Engineer: The site on this target, S-adenosylmethionine decarboxylase proenzyme from Pirellulaceae, is mostly a face of β-strands where greasy side chains lie among histidines and other polar groups. How does a helical minibinder of 80 residues cover the one kind while giving the other hydrogen-bond partners?

Target: MLPPELSSVDSIVLPGTPILSVGSQWVIDAGGCDPERLRSISRIKSICDDVIESLGLQVIGQPATHQFDAPYGVTVLYLLSESHLACHTYPEHSLATFNFVCCRDEADWPWREQLSQRLGATFVSIRVLRRGVWTDAATGGAL

Starting binder: SAKERFLELIRRLEAEAIASLPSSVSFIFSSLAEEYARNADLVERLIEDEEAKRRRYRELLGLFEEFVEMARAYYERRRQ

Co-folded model of the target and the binder:
Amino acid sequence: MLPPELSSVDSIVLPGTPILSVGSQWVIDAGGCDPERLRSISRIKSICDDVIESLGLQVIGQPATHQFDAPYGVTVLYLLSESHLACHTYPEHSLATFNFVCCRDEADWPWREQLSQRLGATFVSIRVLRRGVWTDAATGGAL
Amino acid sequence: SAKERFLELIRRLEAEAIASLPSSVSFIFSSLAEEYARNADLVERLIEDEEAKRRRYRELLGLFEEFVEMARAYYERRRQ
């Protein structure tokens, strides 16, 4: 994983000018989580609410929340004014997945620290994908 | 397969949302459809029981439909 300061500088000025940029998509996978915490709708919703509040985003309507039958995984979906946030948990695999789209480049949130403290995660994988339409015809097709 | 049918139905819901919602928010549903494709890959790897997989897909599809309806209701009000 590259150092954060190198990534943020590169993300500000990059080749492949966007024609229509819709921000970035954050894919966060937390493993080794406490299964009991992953079964708690209120705990998952609280984490998502804190992400949204910390980043100054606006929830449209109410989040769609659902707990499945055994093994009692939870799904939470938020429609935000110009983005969305989703979380799916798999208690039987000690896994939580978050998918977050944000229109701002500086949408950093302390995912690893918070998910370790609040879900007991022993590792957190964070990937950031740029979203939109870009003029990047010369560098397409990479594996 | 159950995964392929799920993804086909998700793409249909995505297209319906794009057709009925403002273009400024249609990208949200494209992003959600991609997230659901990634989630379907996780479902296939993490859930062994075939009935449990079908149930998960059916409930995820229902949530996506609910999400589209909520968005539609919200943006219809804002057209005033």
């Amino acid at each position: 994983m590259l150092p954060p300061e190198l990534s943020s500088v590169d993300s500000i000025v990059l080749p492949g000018t966007p024609i229509l940029s819709v921000g970035s998509q954050w894919v966060i996978d937390a493993g080794g989580c406490d299964p009991e915490r992953l079964r708690s709708i209120s705990r998952i919703k609280s984490i998502c609410d804190d992400v949204i509040e910390s980043l100054g985003l606006q929830v449209i309507g109410q989040p769609a929340t659902h707990q499945f039958d055994a093994p009692y995984g939870v799904t939470v979906l938020y429609l935000l004014s110009e983005s969305h946030l989703a979380c799916h948990t798999y208690p039987e695999h000690s896994l939580a997945t978050f998918n977050f789209v944000c229109c701002r480049d500086e949408a950093d949130w302390p995912w690893r620290e918070q998910l370790s403290q609040r879900l007991g995660a022993t590792f957190v994988s964070i990937r950031v994908l740029r979203r939109g339409v870009w003029t990047d015809a010369a560098t397409g097709g990479a594996l | 397969s159950a995964k392929e049918r799920f993804l086909e139905l998700i793409r249909r819901l995505e297209a319906e949302a794009i057709a009925s919602l403002p273009s400024s928010v249609s990208f949200i549903f494209s992003s959600l459809a991609e997230e659901y494709a990634r989630n379907a890959d996780l479902v296939e790897r993490l859930i062994e029981d075939e009935e449990a997989k079908r149930r998960r897909y059916r409930e995820l599809l229902g949530l996506f439909e609910e999400f589209v309806e909520m968005a539609r209701a919200y943006y219809e009000r804002r057209r005033q």

Analyst: The structures here are computed, so every effect on binding is a prediction, not a measurement. At the start, the binder's second helix runs past target H84, H88 and Y90, while its third lies over target F68, L77 and L79. Each round is compared with the running best.

Engineer: Predict the direction in which F64V shifts affinity for the target.

Analyst: Sharply upward in the model, and it becomes the running best. Binder F64, in the third helix, has no lasting target contact, and valine only grazes target L77. Elsewhere, binder F27 gains contact with target C102 and R131, and binder I28 trades side-chain contact with target H84 for a backbone hydrogen bond. Removing bulk may let the helices settle differently.

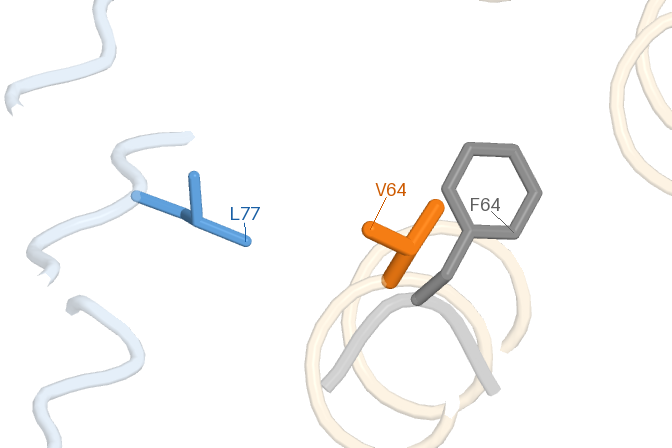
F64V beside target L77, with the old side chain gray, the new one orange and target residues blue. Each close-up shows one of several predicted models, with close polar atoms joined by dashes; a bond that most other predictions lack is treated as absent in the text.

Engineer: Does E35K with L46F weaken the interaction?

Analyst: Yes, it is predicted to weaken greatly, so both are dropped. In the second helix, binder E35 hydrogen-bonds to target H84, and binder L46 rests against target Y90 and H93. The variant cannot be placed reliably, so I can't tell whether the reversed charge or the larger ring is responsible.

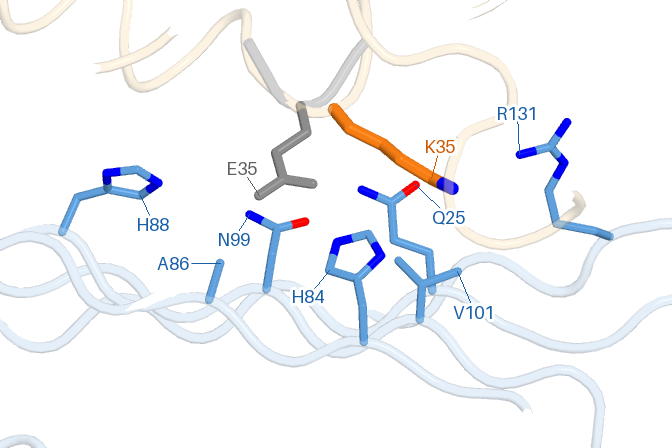
E35K, overlaid on the earlier design's pose, near target H84, H88 and N99.

Engineer: True or false: E35D makes it a weaker binder.

Analyst: True, it is predicted to be weaker, and the running best stands. The shorter acid still touches target N99, but its hydrogen bond moves from target H84 to H88. Binder I28 also loses its backbone bond to target H84, so the new arrangement may not repay what it costs.

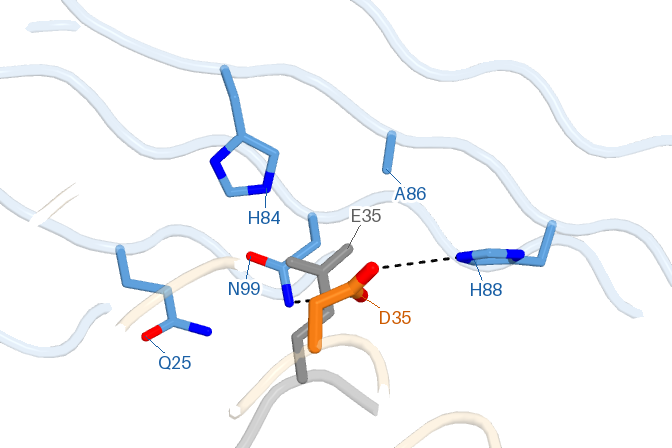
E35D with target H84, H88 and N99.

Engineer: Which way does S30A move affinity?

Analyst: Neither way; it is likely about unchanged, and the swap isn't kept. Binder S30 only brushes target R131. With alanine, the backbone hydrogen-bonds to that arginine and binder E34 forms a salt bridge with it, but binder F27 loses touch with it. These changes may cancel.

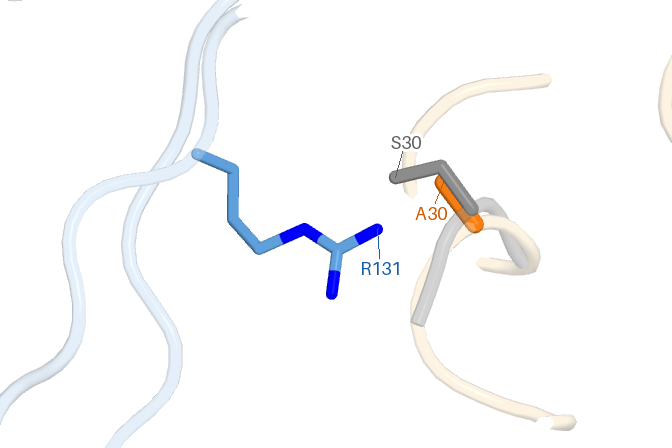
S30A beside target R131.

Engineer: Does R55E with L63P weaken the interaction?

Analyst: Yes, severely in the prediction, and neither stays. Binder R55 loses its salt bridge to target D69, where glutamate offers the wrong charge. At binder position 63, proline still touches target H66 and T75, but it lacks the backbone NH that a helix needs. Either swap could do the damage.

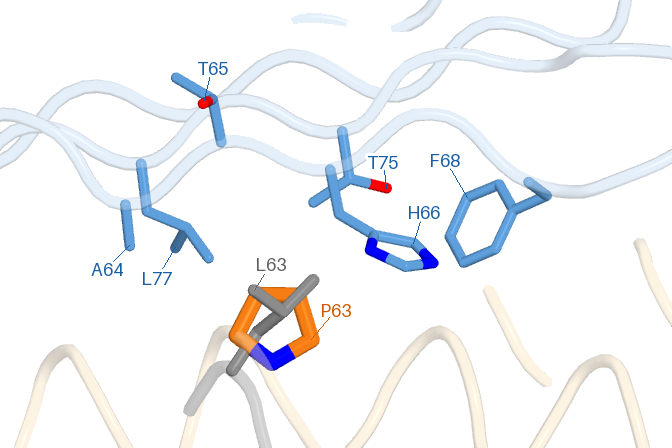
L63P among target H66, T75 and L77.

Engineer: True or false: F27E makes it a weaker binder.

Analyst: True, predicted binding falls steeply, so F27 stays. This ring in the binder's second helix spreads across target V22, G23, S24, V101, C102, C103 and R131. Glutamate retains only a glancing contact with R131. A charged group seems a poor substitute for that broad nonpolar cover.

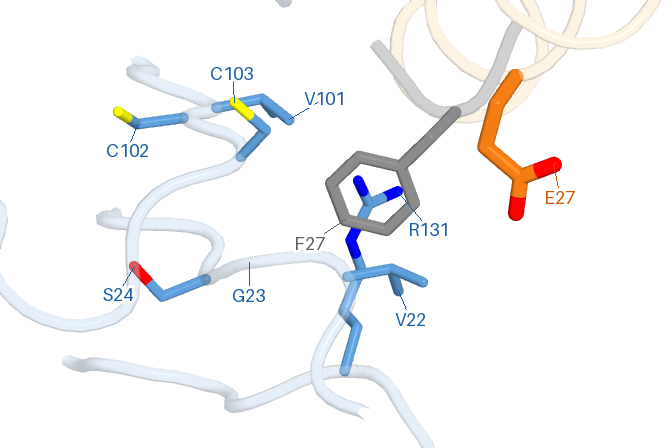
F27E with target V22, V101, C102 and R131.

Engineer: Predict how I18R with N39Q shifts affinity.

Analyst: It likely stays about level, and the pair is set aside. Binder position 18, in the first helix, is out of contact either way. At binder position 39, glutamine keeps asparagine's contact with target H88 and hydrogen bond to Y90, and reaches T97 too. Binder I28 and E35 lose their bonds to target H84, perhaps offsetting that gain.

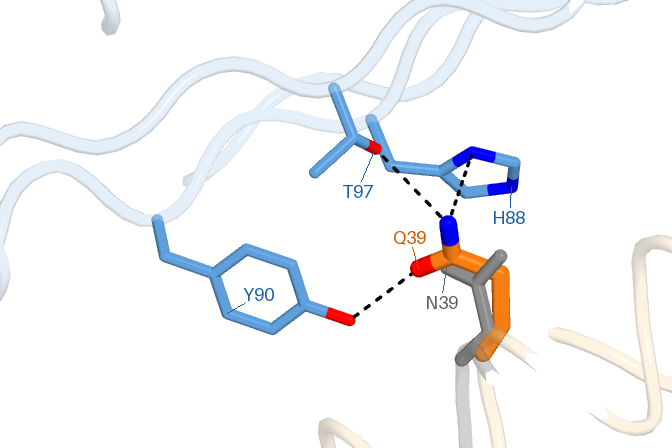
N39Q with target H88, Y90 and T97.

Engineer: Does N39R with L46I weaken the interaction?

Analyst: Yes, the expected loss is large, and both are discarded. Binder R39 hydrogen-bonds to target H88, T97 and N99 but gives up the bond to Y90. Binder I46 still touches target Y90 and H93, adding E92, yet loses the backbone bond to H93. The lost bonds may matter more than the new ones, though the swaps can't be separated.

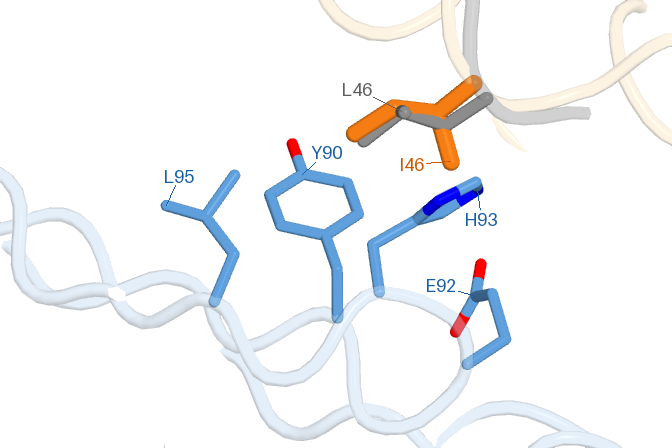
L46I near target Y90, E92 and H93.

Engineer: True or false: L63D makes it a weaker binder.

Analyst: True, much weaker by prediction, so leucine remains. Binder L63 lies against target H66 and T75, whereas aspartate touches only A64. It probably covers too little of the strands and puts a charge where water has poor access.

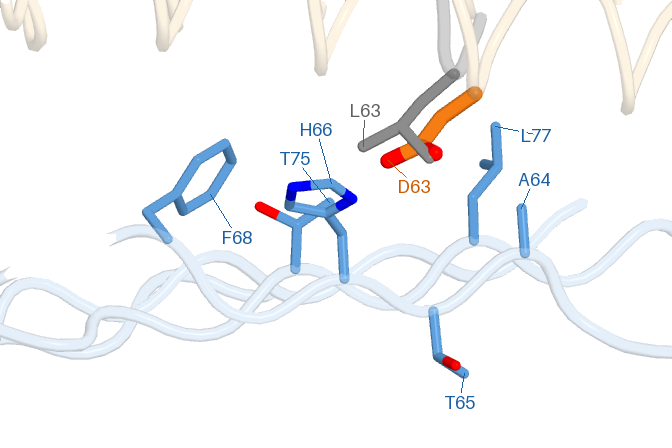
L63D with target A64, H66 and T75.

Engineer: In which direction does M70K shift affinity?

Analyst: Neither; modelled affinity hardly moves, and methionine stays. Binder M70, in the third helix, leans on target L79, while lysine just skims Q62 and L79. This looks like an edge position where a charged tip can reach water.

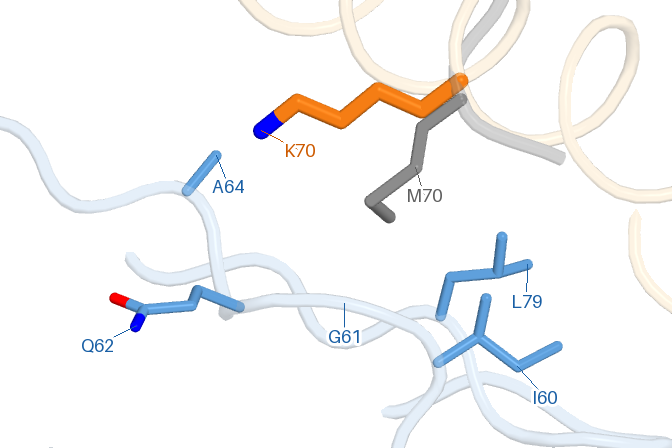
M70K near target Q62 and L79.

Engineer: Does F67R weaken the interaction?

Analyst: Yes, markedly in the model, and it isn't kept. Binder F67 covers target L77, Y78, L79 and H84. Arginine holds only L77, and binder M70 slips off target L79. This leucine-rich patch apparently suits an aromatic ring far better than a charge.

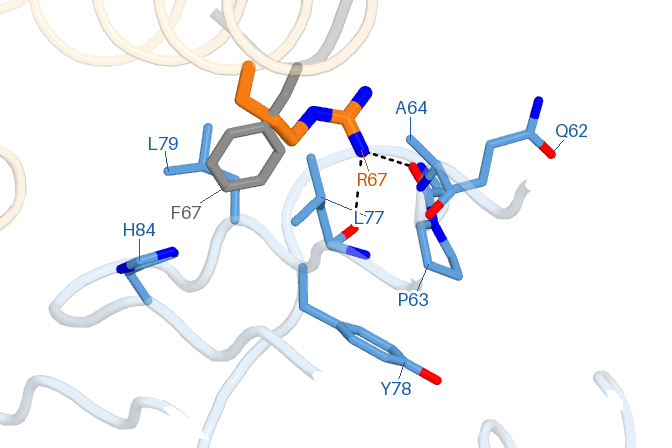
F67R among target L77, Y78, L79 and H84.

Engineer: True or false: F29I with R38I makes it a weaker binder.

Analyst: True, with a large predicted drop, so the running best holds. Binder F29 lightly touches target L79, and binder R38 forms a salt bridge with target D29, despite lying near target R127. Neither isoleucine keeps a stable contact. The lost bridge is a plausible cause, but it isn't tested alone.

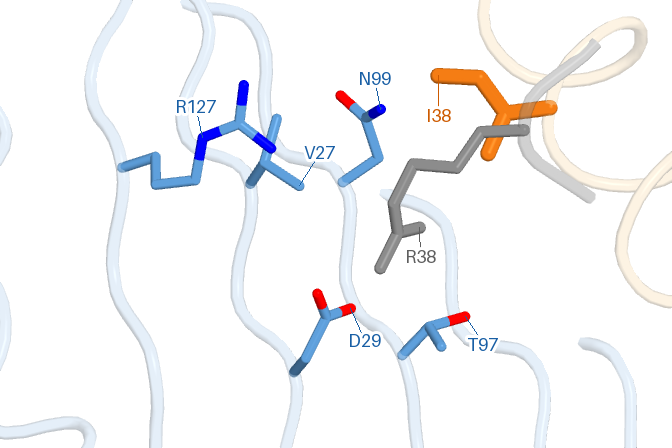
R38I near target D29 and R127.

Engineer: Predict what A71L does to affinity.

Analyst: It likely falls a long way, and alanine is retained. Both side chains at binder position 71 touch target L79, but with leucine there, neighboring binder M70 loses that contact. I infer crowding: extra grease gains nothing where there is no room.

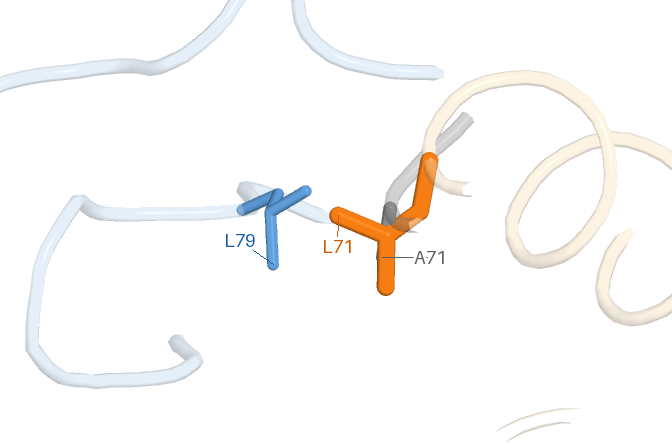
A71L beside target L79.

Engineer: Does I28L with S30N weaken the interaction?

Analyst: Yes, it is predicted to weaken, and both are dropped. Binder L28 keeps isoleucine's contacts with target E82 and S83 and the backbone bond to H84. Binder N30, like serine, only grazes target R131. The contacts don't explain the loss.

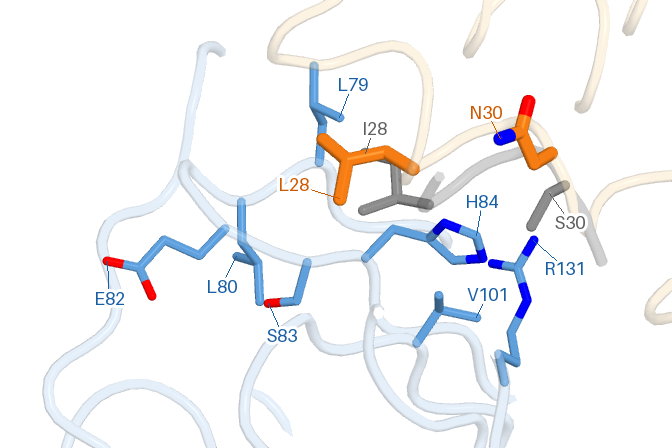
I28L and S30N with target E82, S83, H84 and R131.

Engineer: True or false: E35D with N39Q makes it a weaker binder.

Analyst: False, it is predicted to be stronger, and it becomes the running best. Binder D35 hydrogen-bonds to target H88 instead of H84, and binder Q39 bonds to target T97 as well as Y90. Binder S31 gains a bond to target N99 and contact with V101. E35D alone scores a loss, and N39Q alongside I18R makes no difference, so the benefit seems to need the combination. Sitting a helical turn apart, the shorter acid and longer amide may fit this polar patch jointly.

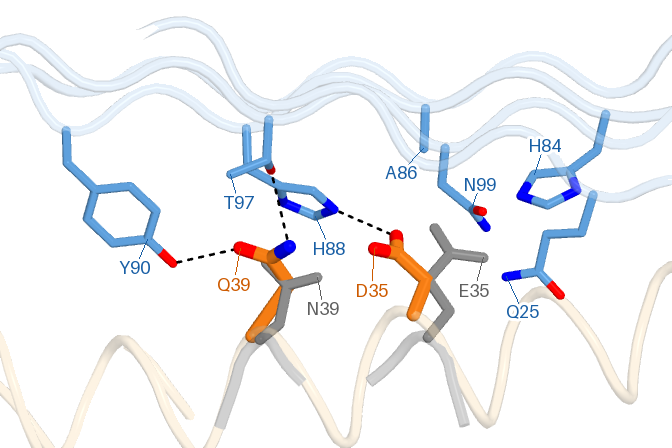
E35D and N39Q with target H88, Y90, T97 and N99.

Engineer: Which way does L42E with L63F shift affinity?

Analyst: Far downward in the prediction, and neither is carried forward. Binder L42 sits against target Y90 and L95, and binder L63 against target A64, H66 and T75. The variant has no trustworthy modelled position. Burying an acid or wedging in a ring could each be at fault.

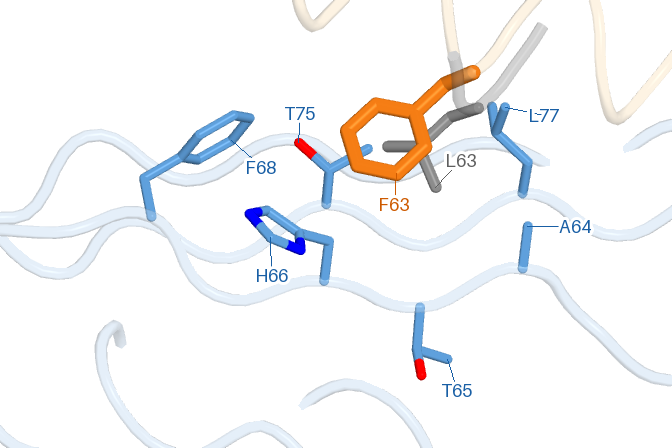
L63F among target A64, H66 and T75.

Engineer: Does S26G with I28A weaken the interaction?

Analyst: No, it is predicted to tighten, making this the running best. Binder position 26 has no persistent contact before or after. Binder A28 touches only target S83, where isoleucine also reaches E82 and H84. Meanwhile, binder F29 settles against target L79, and binder S31 gains a hydrogen bond to target H84. Smaller residues may let the second helix seat better, but neither swap earns the credit alone.

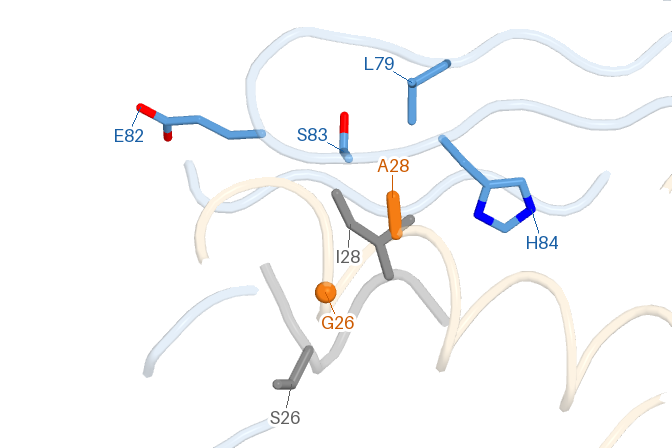
I28A and S26G with target L79, E82, S83 and H84.

Engineer: True or false: R56M makes it a weaker binder.

Analyst: True, it is expected to be weaker, so arginine stays. Both side chains at binder position 56 lie against target F68, while the distant bond from binder S31 to target N99 disappears. Arginine's charge may favor the aromatic ring, though the contacts don't establish that.

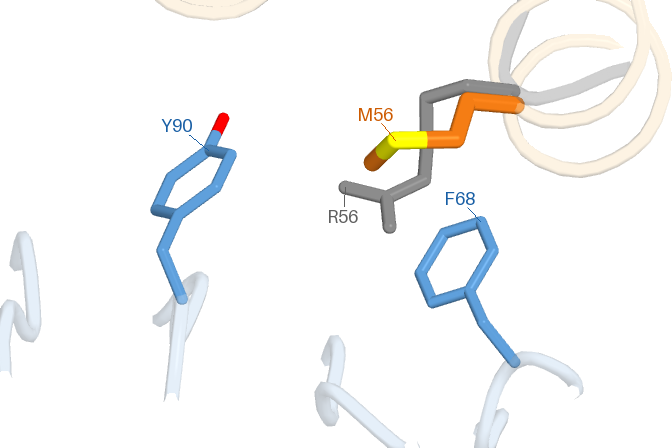
R56M with target F68 and Y90.

Engineer: Predict the direction in which R11A shifts affinity.

Analyst: Downward; affinity likely drops, and the swap is not kept. Binder position 11, in the first helix, makes no sustained target contact with either residue. Yet binder S31 loses its hold on target H84, N99 and V101, while binder S24, A28 and S30 pick up contacts. Any effect is presumably indirect, through the binder's fold or seating.

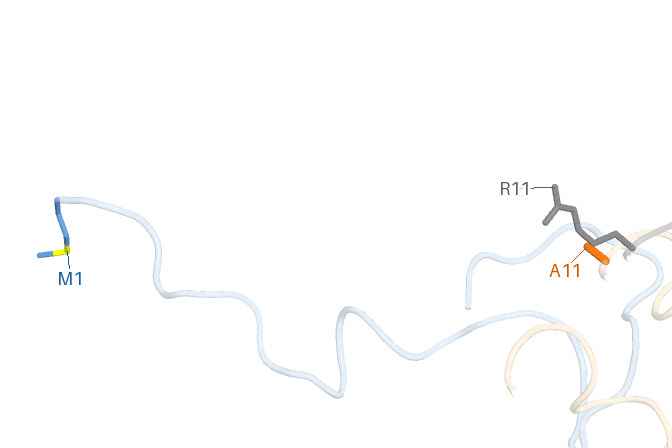
R11A with target M1.

Engineer: Which design comes out best overall?

Analyst: The one carrying S26G, I28A, E35D, N39Q and F64V. It is predicted to bind far better than the start, with a confidently modelled interface.

Final binder: SAKERFLELIRRLEAEAIASLPSSVGFAFSSLAEDYARQADLVERLIEDEEAKRRRYRELLGLVEEFVEMARAYYERRRQ

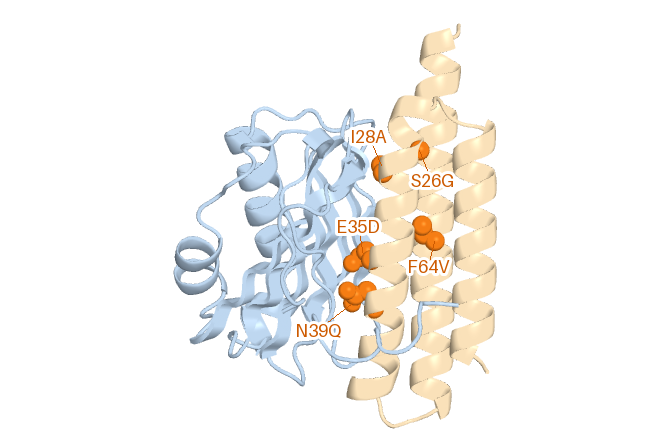
The final complex, with the target pale blue, the binder pale orange and side chains that differ from the start as orange spheres.

Engineer: So what does this target want from a binder?

Analyst: The predictions favor a nonpolar third helix over the strands: binder L63 against target H66 and T75, aromatic binder F67 over target L77 to L79, and small residues at binder positions 64 and 71. Binder R56 is preferred to methionine beside target F68.

Along the second helix, they favor polar groups of matched length: binder S31 for target H84 and N99, and binder D35 together with Q39 for target H88, Y90 and T97. Binder R38 pairs with target D29, and binder L42 and L46 cover target Y90, though these three are only ever changed alongside other swaps. Small residues at binder positions 26 and 28 are favored as a pair.

The predictions argue against an acid at binder position 27 or 63, arginine at 67, added bulk at 71, and shortening the acid at 35 on its own. They also warn against assuming that a residue away from the interface, such as binder R11, is free to change.